Student: The target is mannose-1-phosphate guanylyltransferase from an unclassified Sarcina, possibly just one domain of it, with this sequence: MNNKRDRQKQLKYIELKTGWNDNGPAWIGFVRESHSGRMVYFNNHAFIRHSGEYSNYIDVESQEEYWISGVKKNGEDRHWAGGGIITIDKKAVNLYLSITGMKELPKSRYRIESIKDVFPVERINGVLNGKNIASKKENI
The binder is an antibody Fv, heavy chain (H:) and light chain (L:), and it starts as: VH: EVQLQQSGAELVKPGASVKLSCTSSGFTFTSYSFQWVKQRPEEGLEWIGRIYLEHLLIKYDPKFQGKATITVDTSSNTAYLQLNSLTSEDTALYYCTRRNIVGGRYREYWGQGTLVTVSA VL: DIQMTQSPASLSASVGETVTITCRASGNIYIFLSWFQQKQGKSPQLLVYSASNLVDGVPSRFSGSGSGTQYSLKINSLQPEDFGTYYCQHSLKAPWTFGGGTKLEIK

This is the structural model for those sequences.
């Protein structure tokens, strides 16, 4: 119960914002957050929180705009995006099915891939060295 | 070492279009974007837009929406800037740039610039 | 869109002096700020990224600082090769606008 609840808090929807249409690449997977909550790490990328109408995170290295949120119970995370495929981490499939109540993932909407748990805290501290965004606890 | 080679100077008439090129060579494959920058002598540097190569995502400054079109040929490592409906306001030096990030360290490479002169 | 206000527009200084150039962003850019040097007839060159990180090979007499909306480039003990035009640029979200430039001339 507590372990499922902790994993559920780590499960996120991640979408690259393309501008006019929300048809960019998207993922469902487990993230790590900095202690302050300003940084999110996923799939060898790091994101810093910012205030935007259509994006709430910026990739620290590419400066691309992202939307990162908890997953929706109705499975309609990409409702506005116009039907692009969501890449879901194999490790997250059973939890996601449990959250949404689906028996199986429709192949028209999802692709299952193994996403490496690579959280580049030390590399990103190097990029942001003049303004250390991550705490020392996050570096360990 | 990364080098950006831009196409030669252009002398064009108002209302025409021109397509500039920028070829990247001598690099490791760590770049994420090509950018285009305009410089008129009295106005300094103006950002036109970029193409993000990982997902082929293009962003423009609103001032250049409809004026400029950015494309890329990934097989030749060449970015292009097409300028449409040219006017005297488009007379400028046009730079391409490319970022190189290795181990969290930035380098940003600039082409030599392409002069576009719009003259009747 | 975020606009960059750079000051001063021009600056005269002698070799050996210390100068400071500033950029103000119209909104928070979270240290996503770069400084460029452009010498007459040459392409711009990146000096500083992420507000304070020097590009490899840039002399240590250059230093960048700032956060939020206020940023500065400081050049200690000016050398003859430091004269030229300096630009800031933010890279938070598109458009990645430049400051208006600072022309640094020998007094």
């Amino acid at each position: 119960m507590n372990n499922k609840r902790d994993r559920q808090k780590q499960l996120k929807y991640i979408e690259l914002k393309t501008g006019w249409n929300d048809n960019g690449p998207a993922w469902i997977g487990f993230v790590r957050e900095s202690h302050s909550g300003r940084m999110v790490y996923f799939n060898n990328h790091a994101f810093i929180r910012h205030s935007g109408e259509y994006s709430n995170y910026i990739d620290v290295e590419s400066q691309e705009e992202y939307w990162i949120s908890g997953v929706k119970k109705n499975g309609e995370d990409r409702h506005w995006a116009g039907g692009g495929i969501i890449t879901i981490d194999k490790k997250a499939v059973n939890l996601y099915l449990s959250i949404t109540g689906m028996k199986e993932l429709p192949k028209s909407r999802y692709r299952i891939e193994s996403i490496k748990d690579v959280f580049p805290v030390e590399r990103i501290n190097g990029v942001l060295n003049g303004k250390n965004i991550a705490s020392k606890k996050e570096n360990i | 070492e990364v080098q950006l080679q831009q196409s030669g100077a252009e002398l064009v008439k108002p209302g025409a279009s021109v397509k500039l090129s920028c070829t990247s060579s001598g690099f490791t494959f760590t770049s994420y974007s090509f950018q285009w920058v305009k410089q008129r002598p009295e106005e300094g540097l103006e950002w036109i837009g970029r193409i993000y190569l990982e997902h082929l995502l293009i962003k423009y400054d609103p001032k250049f929406q409809g004026k400029a079109t950015i494309t890329v040929d990934t097989s030749s490592n060449t970015a292009y800037l097409q300028l449409n409906s040219l006017t005297s306001e488009d007379t400028a030096l046009y730079y391409c740039t490319r970022r190189n990030i290795v181990g969290g360290r930035y380098r940003e490479y600039w082409g030599q610039g392409t002069l576009v002169t719009v003259s009747a | 869109d975020i606009q960059m206000t750079q000051s001063p527009a021009s600056l005269s200084a002698s070799v050996g002096e210390t100068v400071t150039i500033t950029c103000r962003a119209s909104g928070n850019i979270y240290i996503f700020l770069s400084w460029f040097q452009q010498k007459q007839g040459k392409s711009p060159q990146l000096l500083v990224y992420s507000a304070s990180n020097l590009v490899d090979g840039v002399p240590s007499r250059f230093s960048g600082s700032g956060s939020g909306t206020q940023y500065s480039l400081k050049i200690n003990s000016l050398q003859p090769e430091d004269f030229g035009t300096y630009y800031c640029q933010h890279s938070l979200k598109a458009p990645w606008t430049f400051g208006g430039g600072t022309k640094l001339e020998i007094k």
Where does it sit on the target?

Tutor: On a mixed surface. Target Glu61, Glu64 and Glu65 supply negative charge, and Leu16, Pro25, Ile48, Ile58 and Val60 supply greasy patches. A helix contributes Val127 and Leu128. In the starting design, CDR-H2 covers Leu16, Thr18 and Pro25, with H:Arg50 and H:Lys59 forming salt bridges to the glutamates. CDR-H3 lies near Glu61 and Gln63, while the light chain reaches Ile48, Ile58, Val60 and the helix. Residue numbers simply run along each chain. The structures are computational models, and the effect of each change was computed by scoring the modelled interface, not measured by experiment.

Student: Start with CDR-H3. What does H:Y106L do?

Tutor: H:Tyr106 begins with a side-chain hydrogen bond to the backbone of target Glu61. The calculation sees almost no difference after the change, so the starting design remains the best design so far. H:Leu106 makes no lasting contact of its own, as expected for a side chain that cannot hydrogen-bond. Elsewhere, H:Glu54 gains a hydrogen bond to His45 and H:Ile101 reaches Val127, which may offset the loss.

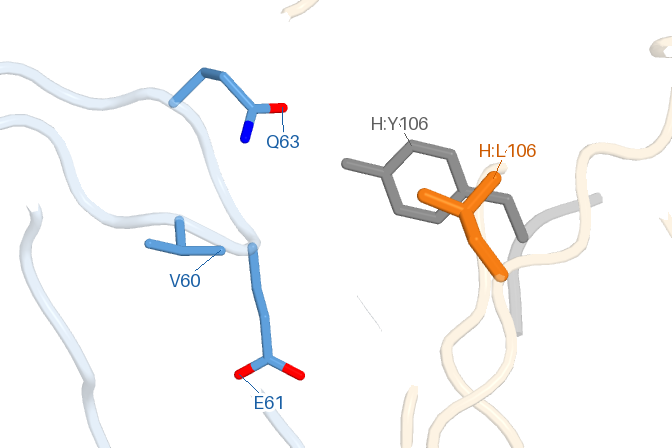
H:Y106L, with the old side chain in gray, the new one in orange and target residues Val60, Glu61 and Gln63 in blue. Only one of the repeated predictions is pictured each time, with dashes for its possible hydrogen bonds; some don't hold up in repeat predictions, and the text doesn't count them.

Student: Next, H:I101F in CDR-H3 together with L:S50A in CDR-L2. H:Ile101 rests against Glu61, and L:Ser50 hydrogen-bonds to the backbone of Val127.

Tutor: Predicted binding is essentially unchanged, and neither change is kept. H:Phe101 touches both Glu61 and Val127, while L:Ala50 only grazes Val127. Perhaps the larger aromatic surface compensates for the lost hydrogen bond, but the pair cannot show that.

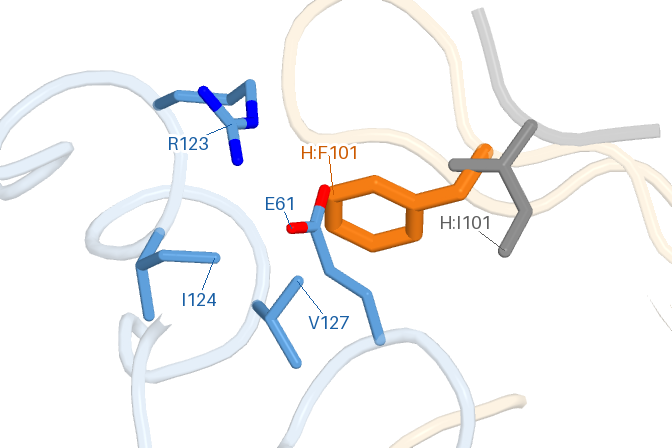
H:I101F beside target residues Glu61, Arg123, Ile124 and Val127.

Student: What if two light-chain side chains are removed, with L:I31G in CDR-L1 and L:S91G in CDR-L3?

Tutor: Before the changes, L:Ile31 sits against Leu128 on the helix, and L:Ser91 makes only slight contact with Gln63. This variant is strongly disfavored by the calculation, and the best design so far stands. The model no longer settles on a reliable arrangement, so there are no new contacts to interpret. Losing the greasy side chain at L:31 is a plausible contributor, though the two glycines were not separated.

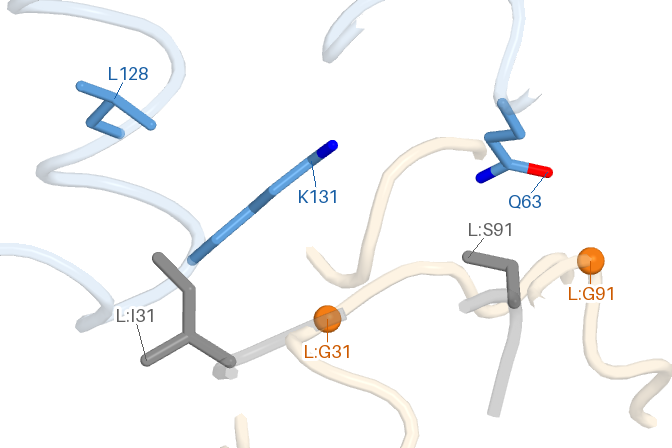
L:I31G and L:S91G near target residues Gln63, Leu128 and Lys131.

Student: Now H:I101E and L:I31N. Both isoleucines are back at their starting contacts, Glu61 for H:Ile101 and Leu128 for L:Ile31.

Tutor: Predicted binding is far weaker, so both changes are dropped. Again the binder has no dependable placement. A likely problem is the new negative charge of H:Glu101 in a place where its predecessor touched Glu61. L:Asn31 also puts a polar group where a greasy one met Leu128, and the blame cannot be divided between them.

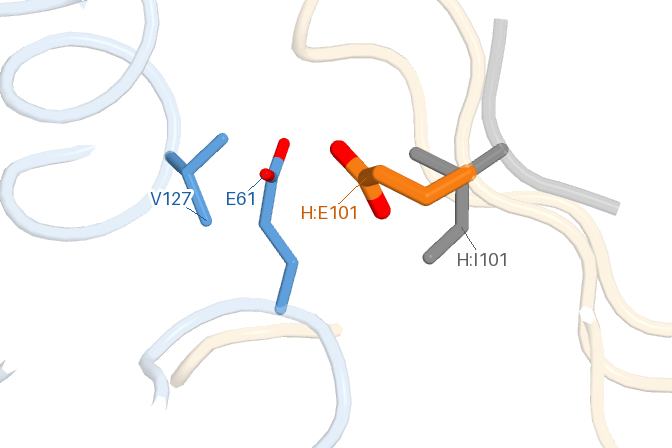
H:I101E near target residues Glu61 and Val127.

Student: How about L:I31M with L:L92K? L:Leu92, in CDR-L3, sits against Ile58.

Tutor: The calculation disfavors this variant, by a clear margin though less severely than the previous one. The best design so far is unchanged. The binder moves on the target: L:Met31 now meets Trp20, while L:Lys92 hydrogen-bonds to the backbone of Lys17 and touches Thr18. The H:Lys59 salt bridge to Glu64 disappears, as does the L:Asn53 hydrogen bond to the backbone of Val127. Swapping a greasy side chain for a charged one beside Ile58 may have favored the move, but L:I31M came with it.

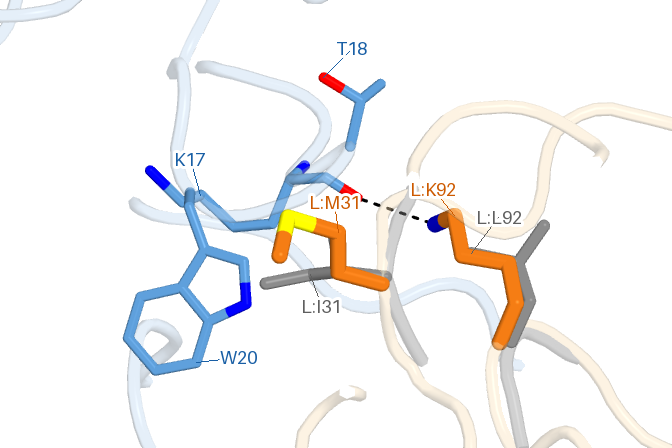
L:L92K and L:I31M near target residues Lys17, Thr18 and Trp20, with the old binder laid onto the new pose.

Student: Moving to CDR-H2, H:Leu57 covers Leu16 and Thr18. What does H:L57F do?

Tutor: It comes out level with the best design so far and is not carried forward. H:Phe57 keeps both contacts and adds Pro25, as a larger ring might. H:Arg50 also gains a hydrogen bond to the backbone of Ser62, but the H:Lys59 salt bridge to Glu64 is lost. More greasy contact at this position does not, by itself, improve the prediction.

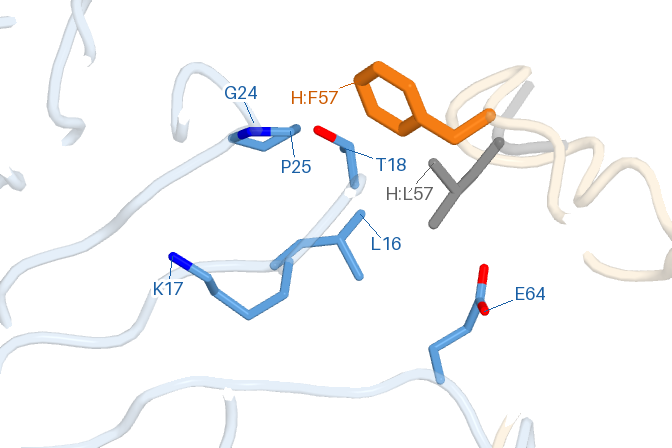
H:L57F near target residues Leu16, Lys17, Thr18, Gly24, Pro25 and Glu64.

Student: And H:L57I with L:F32W? L:Phe32, in CDR-L1, touches Ile48, Val60 and Gln63.

Tutor: No meaningful shift in predicted binding, so neither change is adopted. H:Ile57 retains Leu16 and Thr18, consistent with its similar greasy character. L:Trp32 gives up Ile48, keeps Val60 and Gln63, and adds Leu128. Several heavy-chain contacts appear too, including one from H:Glu54 to His45, yet the total is no better.

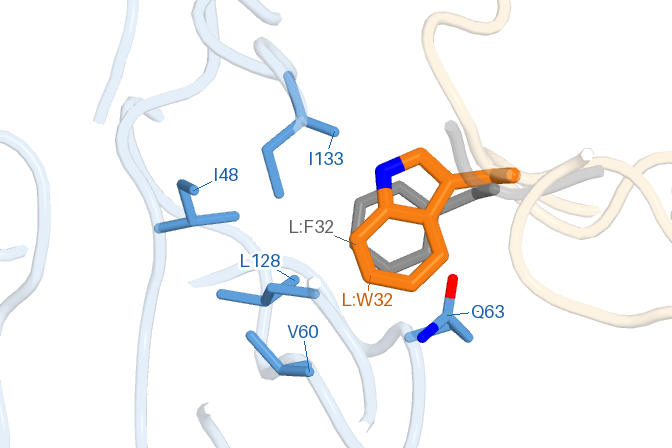
L:F32W near target residues Ile48, Val60, Gln63, Leu128 and Ile133.

Student: Then take L:L92F alone, replacing the leucine that sits against Ile58.

Tutor: This one is favored by the calculation, and L:Phe92 is carried forward in the new best design so far. The phenylalanine keeps Ile58 and also covers His50. Its larger aromatic surface is a reasonable explanation. H:Ile101 additionally reaches Val127, and L:Asn53 reaches Gly130.

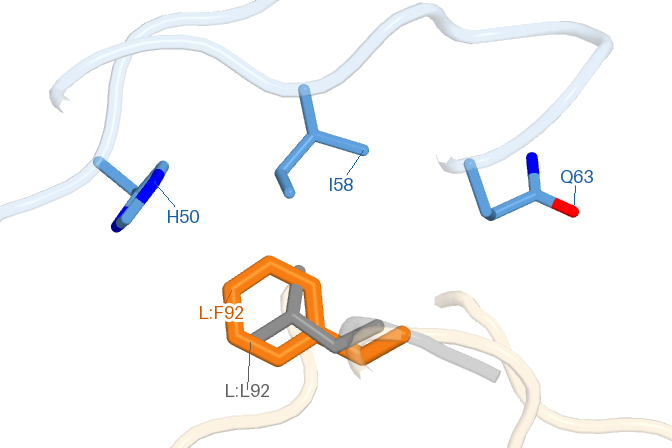
L:L92F near target residues His50, Ile58 and Gln63.

Student: With L:Phe92 in place, what about H:R99Y and L:L54M? H:Arg99 in CDR-H3 hydrogen-bonds to Gln63, while L:Leu54 in CDR-L2 has no lasting contact with the target.

Tutor: The result is about even, and the best design so far keeps its arginine and leucine. H:Tyr99 hydrogen-bonds to the backbone of Glu61 instead, so one polar contact replaces another. L:Met54 remains without a partner. H:Lys59 loses its salt bridge to Glu64, while L:Ser91 gains a hydrogen bond to Gln63.

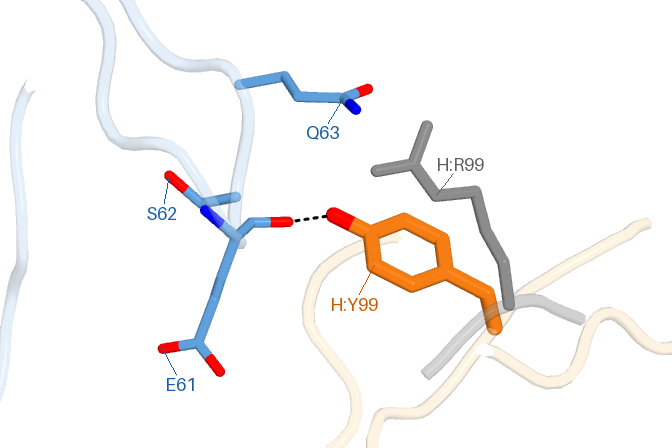
H:R99Y near target residues Glu61, Ser62 and Gln63.

Student: Consider two CDR-H2 changes, H:Y52H and H:L57N. In the current design H:Tyr52 lies against Ser62, and H:Leu57 touches Leu16, Thr18 and Glu64.

Tutor: Predicted binding is stronger, and both changes join L:Phe92 in the best design so far. H:His52 touches Ser62 and Glu64. H:Asn57 still covers Leu16 and Thr18 but now hydrogen-bonds to Glu64, something leucine cannot do. That added polarity may help, though H:Y52H could be responsible instead. There are costs: H:Glu54 now lies near Glu64, which carries the same charge, and H:Lys59 trades its salt bridge there for a hydrogen bond to the backbone of Lys17.

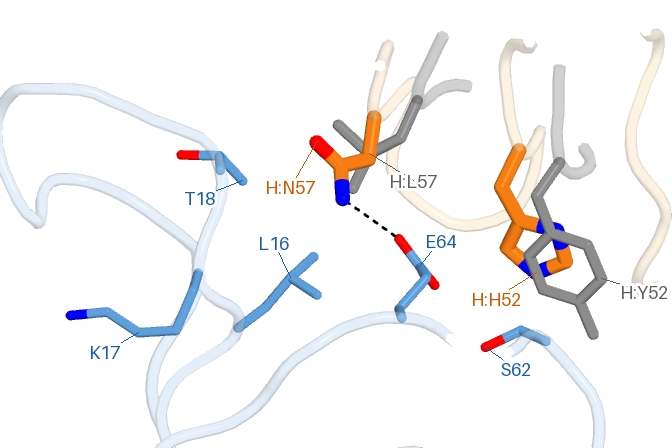
H:L57N and H:Y52H near target residues Leu16, Lys17, Thr18, Ser62 and Glu64.

Student: If H:Glu54 sits near a like charge, consider H:E54T with H:H55I. H:Glu54 also hydrogen-bonds to His45, and H:His55 covers Leu16, Pro25 and Trp27.

Tutor: The calculation disfavors the pair heavily, and both original residues stay. H:Thr54 finds no stable partner, and H:Ile55 keeps Leu16 but exchanges Pro25 and Trp27 for Glu64. Losing the His45 hydrogen bond and the aromatic contact with Trp27 could both matter; the variant cannot rank them. Removing a like charge is evidently not enough to rescue it.

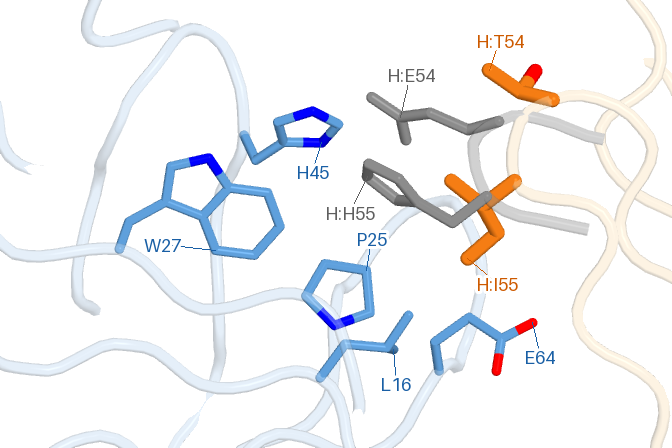
H:H55I and H:E54T near target residues Leu16, Pro25, Trp27, His45 and Glu64.

Student: What about H:I101T with L:Y30D? H:Ile101 rests against Glu61, and L:Tyr30 in CDR-L1 rests against His50.

Tutor: This variant is favored by the calculation, so H:Thr101 and L:Asp30 enter the best design so far. H:Thr101 both touches Glu61 and hydrogen-bonds to it, while L:Asp30 forms a salt bridge with Arg38. Each new side chain suits its partner in polarity or charge, a likely source of the gain, but their shares are unknown. H:Tyr106 also comes to rest against Glu61.

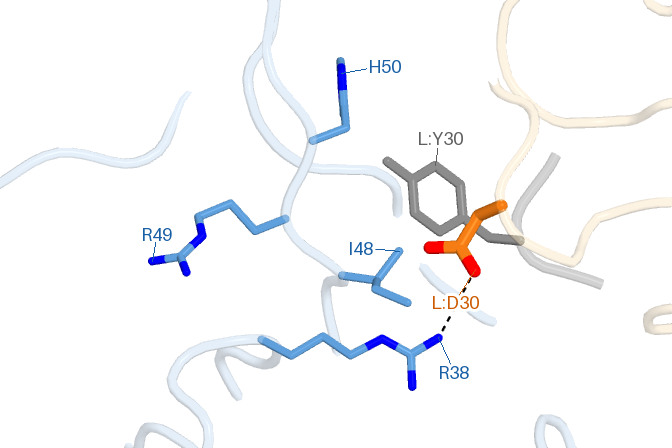
L:Y30D near target residues Arg38, Ile48, Arg49 and His50.

Student: H:Tyr106 now seems busier. It hydrogen-bonds to the backbone of Val60 and Glu61 and to Gln63, and it touches Glu61 and Val127. What happens with H:Y106I and L:L54R, given that L:Leu54 still has no lasting contact?

Tutor: Predicted binding stays roughly where it was, and neither change is kept. H:Ile106 retains only Val127, and L:Arg54 finds no target partner. The contacts do not explain why losing so many hydrogen bonds costs so little.

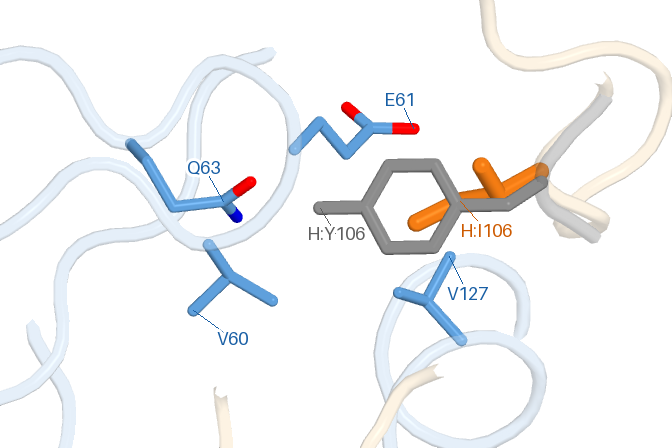
H:Y106I near target residues Val60, Glu61, Gln63 and Val127.

Student: Then H:Y106L with L:F92L, which takes L:92 back to leucine. L:Phe92 currently covers His50 and Ile58.

Tutor: Another near tie, leaving the best design so far intact. H:Leu106 has no lasting contact, yet L:Leu92 still reaches both His50 and Ile58. L:Phe32 and L:Ser50 gain contact with Leu128, and L:Lys93 with Ile58, which may make up for the losses. So the advantage of phenylalanine at L:92 may depend on the rest of the design.

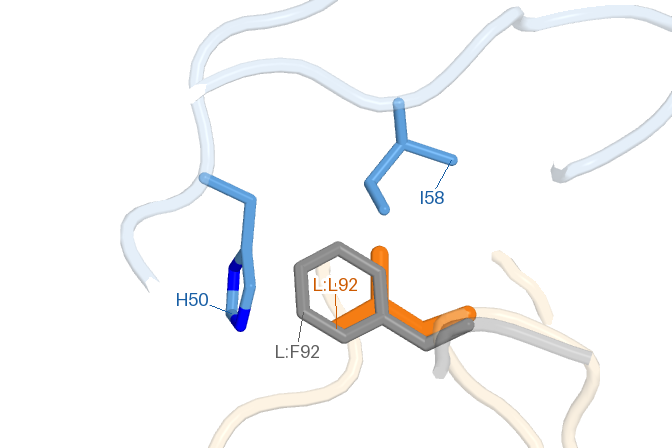
L:F92L near target residues His50 and Ile58.

Student: And H:Y106I with L:F32H? L:Phe32 still touches Ile48, Val60 and Gln63.

Tutor: Predicted binding is much weaker, and both changes are rejected. No trustworthy placement emerges, so new contacts cannot be read. H:Y106I was tolerated alongside L:L54R, which points suspicion at L:F32H: histidine is more polar than phenylalanine and suits Ile48 and Val60 less well. That remains an inference, since L:F32H was not tried alone.

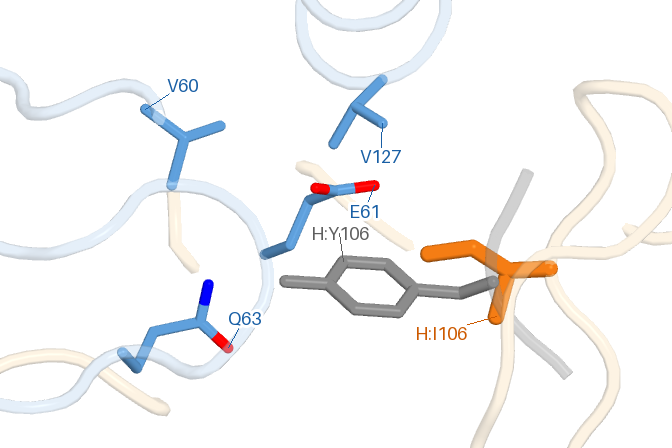
H:Y106I, laid onto the earlier design's pose, near target residues Val60, Glu61, Gln63 and Val127.

Student: Staying with L:Phe32, try L:F32W with H:N57L. H:Asn57 currently touches Leu16 and Thr18 and hydrogen-bonds to Glu64.

Tutor: The calculation strongly disfavors this combination, so H:Asn57 and L:Phe32 remain. H:Leu57 touches Leu16, Thr18 and Glu64 but loses the hydrogen bond. L:Trp32 keeps only Gln63, giving up the greasy contacts with Ile48 and Val60. The L:Asp30 salt bridge to Arg38 also vanishes. H:Lys59 regains its salt bridge to Glu64, but that does not compensate. These losses fit the result without showing which change causes it.

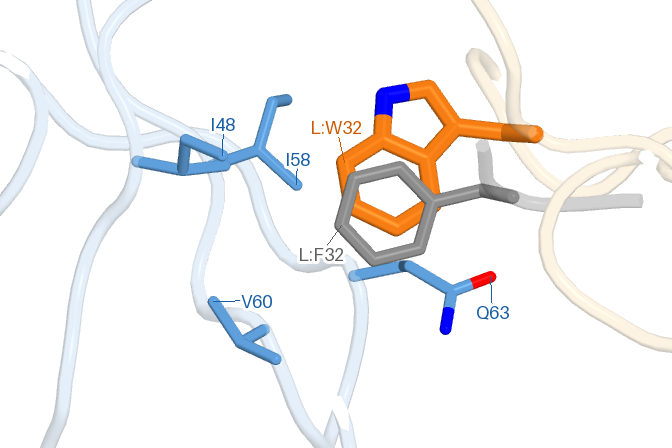
L:F32W near target residues Ile48, Ile58, Val60 and Gln63.

Student: So which design stands at the end, and how does it differ from the start?

Tutor: The best overall carries H:Y52H, H:L57N, H:I101T, L:Y30D and L:L92F, and its predicted binding is far stronger than that of the starting design. Its sequence is: VH: EVQLQQSGAELVKPGASVKLSCTSSGFTFTSYSFQWVKQRPEEGLEWIGRIHLEHLNIKYDPKFQGKATITVDTSSNTAYLQLNSLTSEDTALYYCTRRNTVGGRYREYWGQGTLVTVSA VL: DIQMTQSPASLSASVGETVTITCRASGNIDIFLSWFQQKQGKSPQLLVYSASNLVDGVPSRFSGSGSGTQYSLKINSLQPEDFGTYYCQHSFKAPWTFGGGTKLEIK

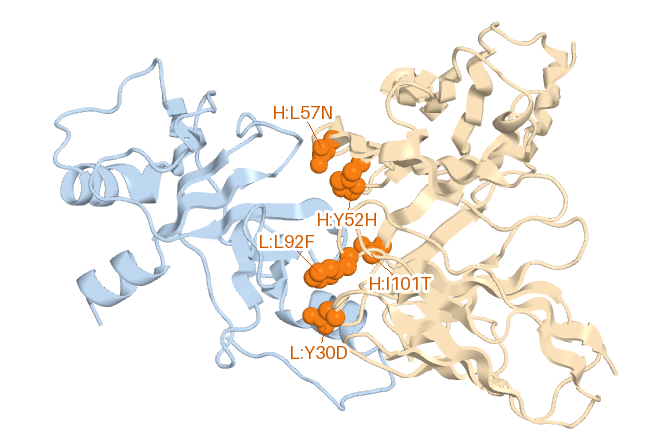
The whole final complex, with the target in pale blue, the binder in pale orange and the side chains that differ from the start as orange spheres.

Student: What does this target want from a binder?

Tutor: The predictions favor matching each patch in kind. Near Ile58 and His50, L:92 should be greasy, preferably aromatic; phenylalanine helps when tested alone, though leucine nearly ties in the later paired variant. Lysine there accompanies a weaker prediction. Phenylalanine at L:32 is the safest choice against Ile48, Val60 and Gln63: tryptophan gives mixed results, and histidine appears only in a strongly disfavored pair. Keep L:31 as isoleucine for Leu128, since every replacement tried there, always in company, fares worse.

Around the glutamates, the best design uses small polar side chains, H:Asn57 for Glu64 and H:Thr101 for Glu61, and the predictions advise against a negative charge at H:101. L:Asp30 suits Arg38. Keep H:Glu54 and H:His55 together, because changing both is costly and their separate roles are unknown. H:Tyr106 makes many contacts but tolerates leucine or isoleucine in several variants, so a long list of contacts does not prove a position essential. L:54 offers little leverage, as neither replacement finds the target. Except for L:L92F, the favorable changes came in pairs, so their individual value remains open.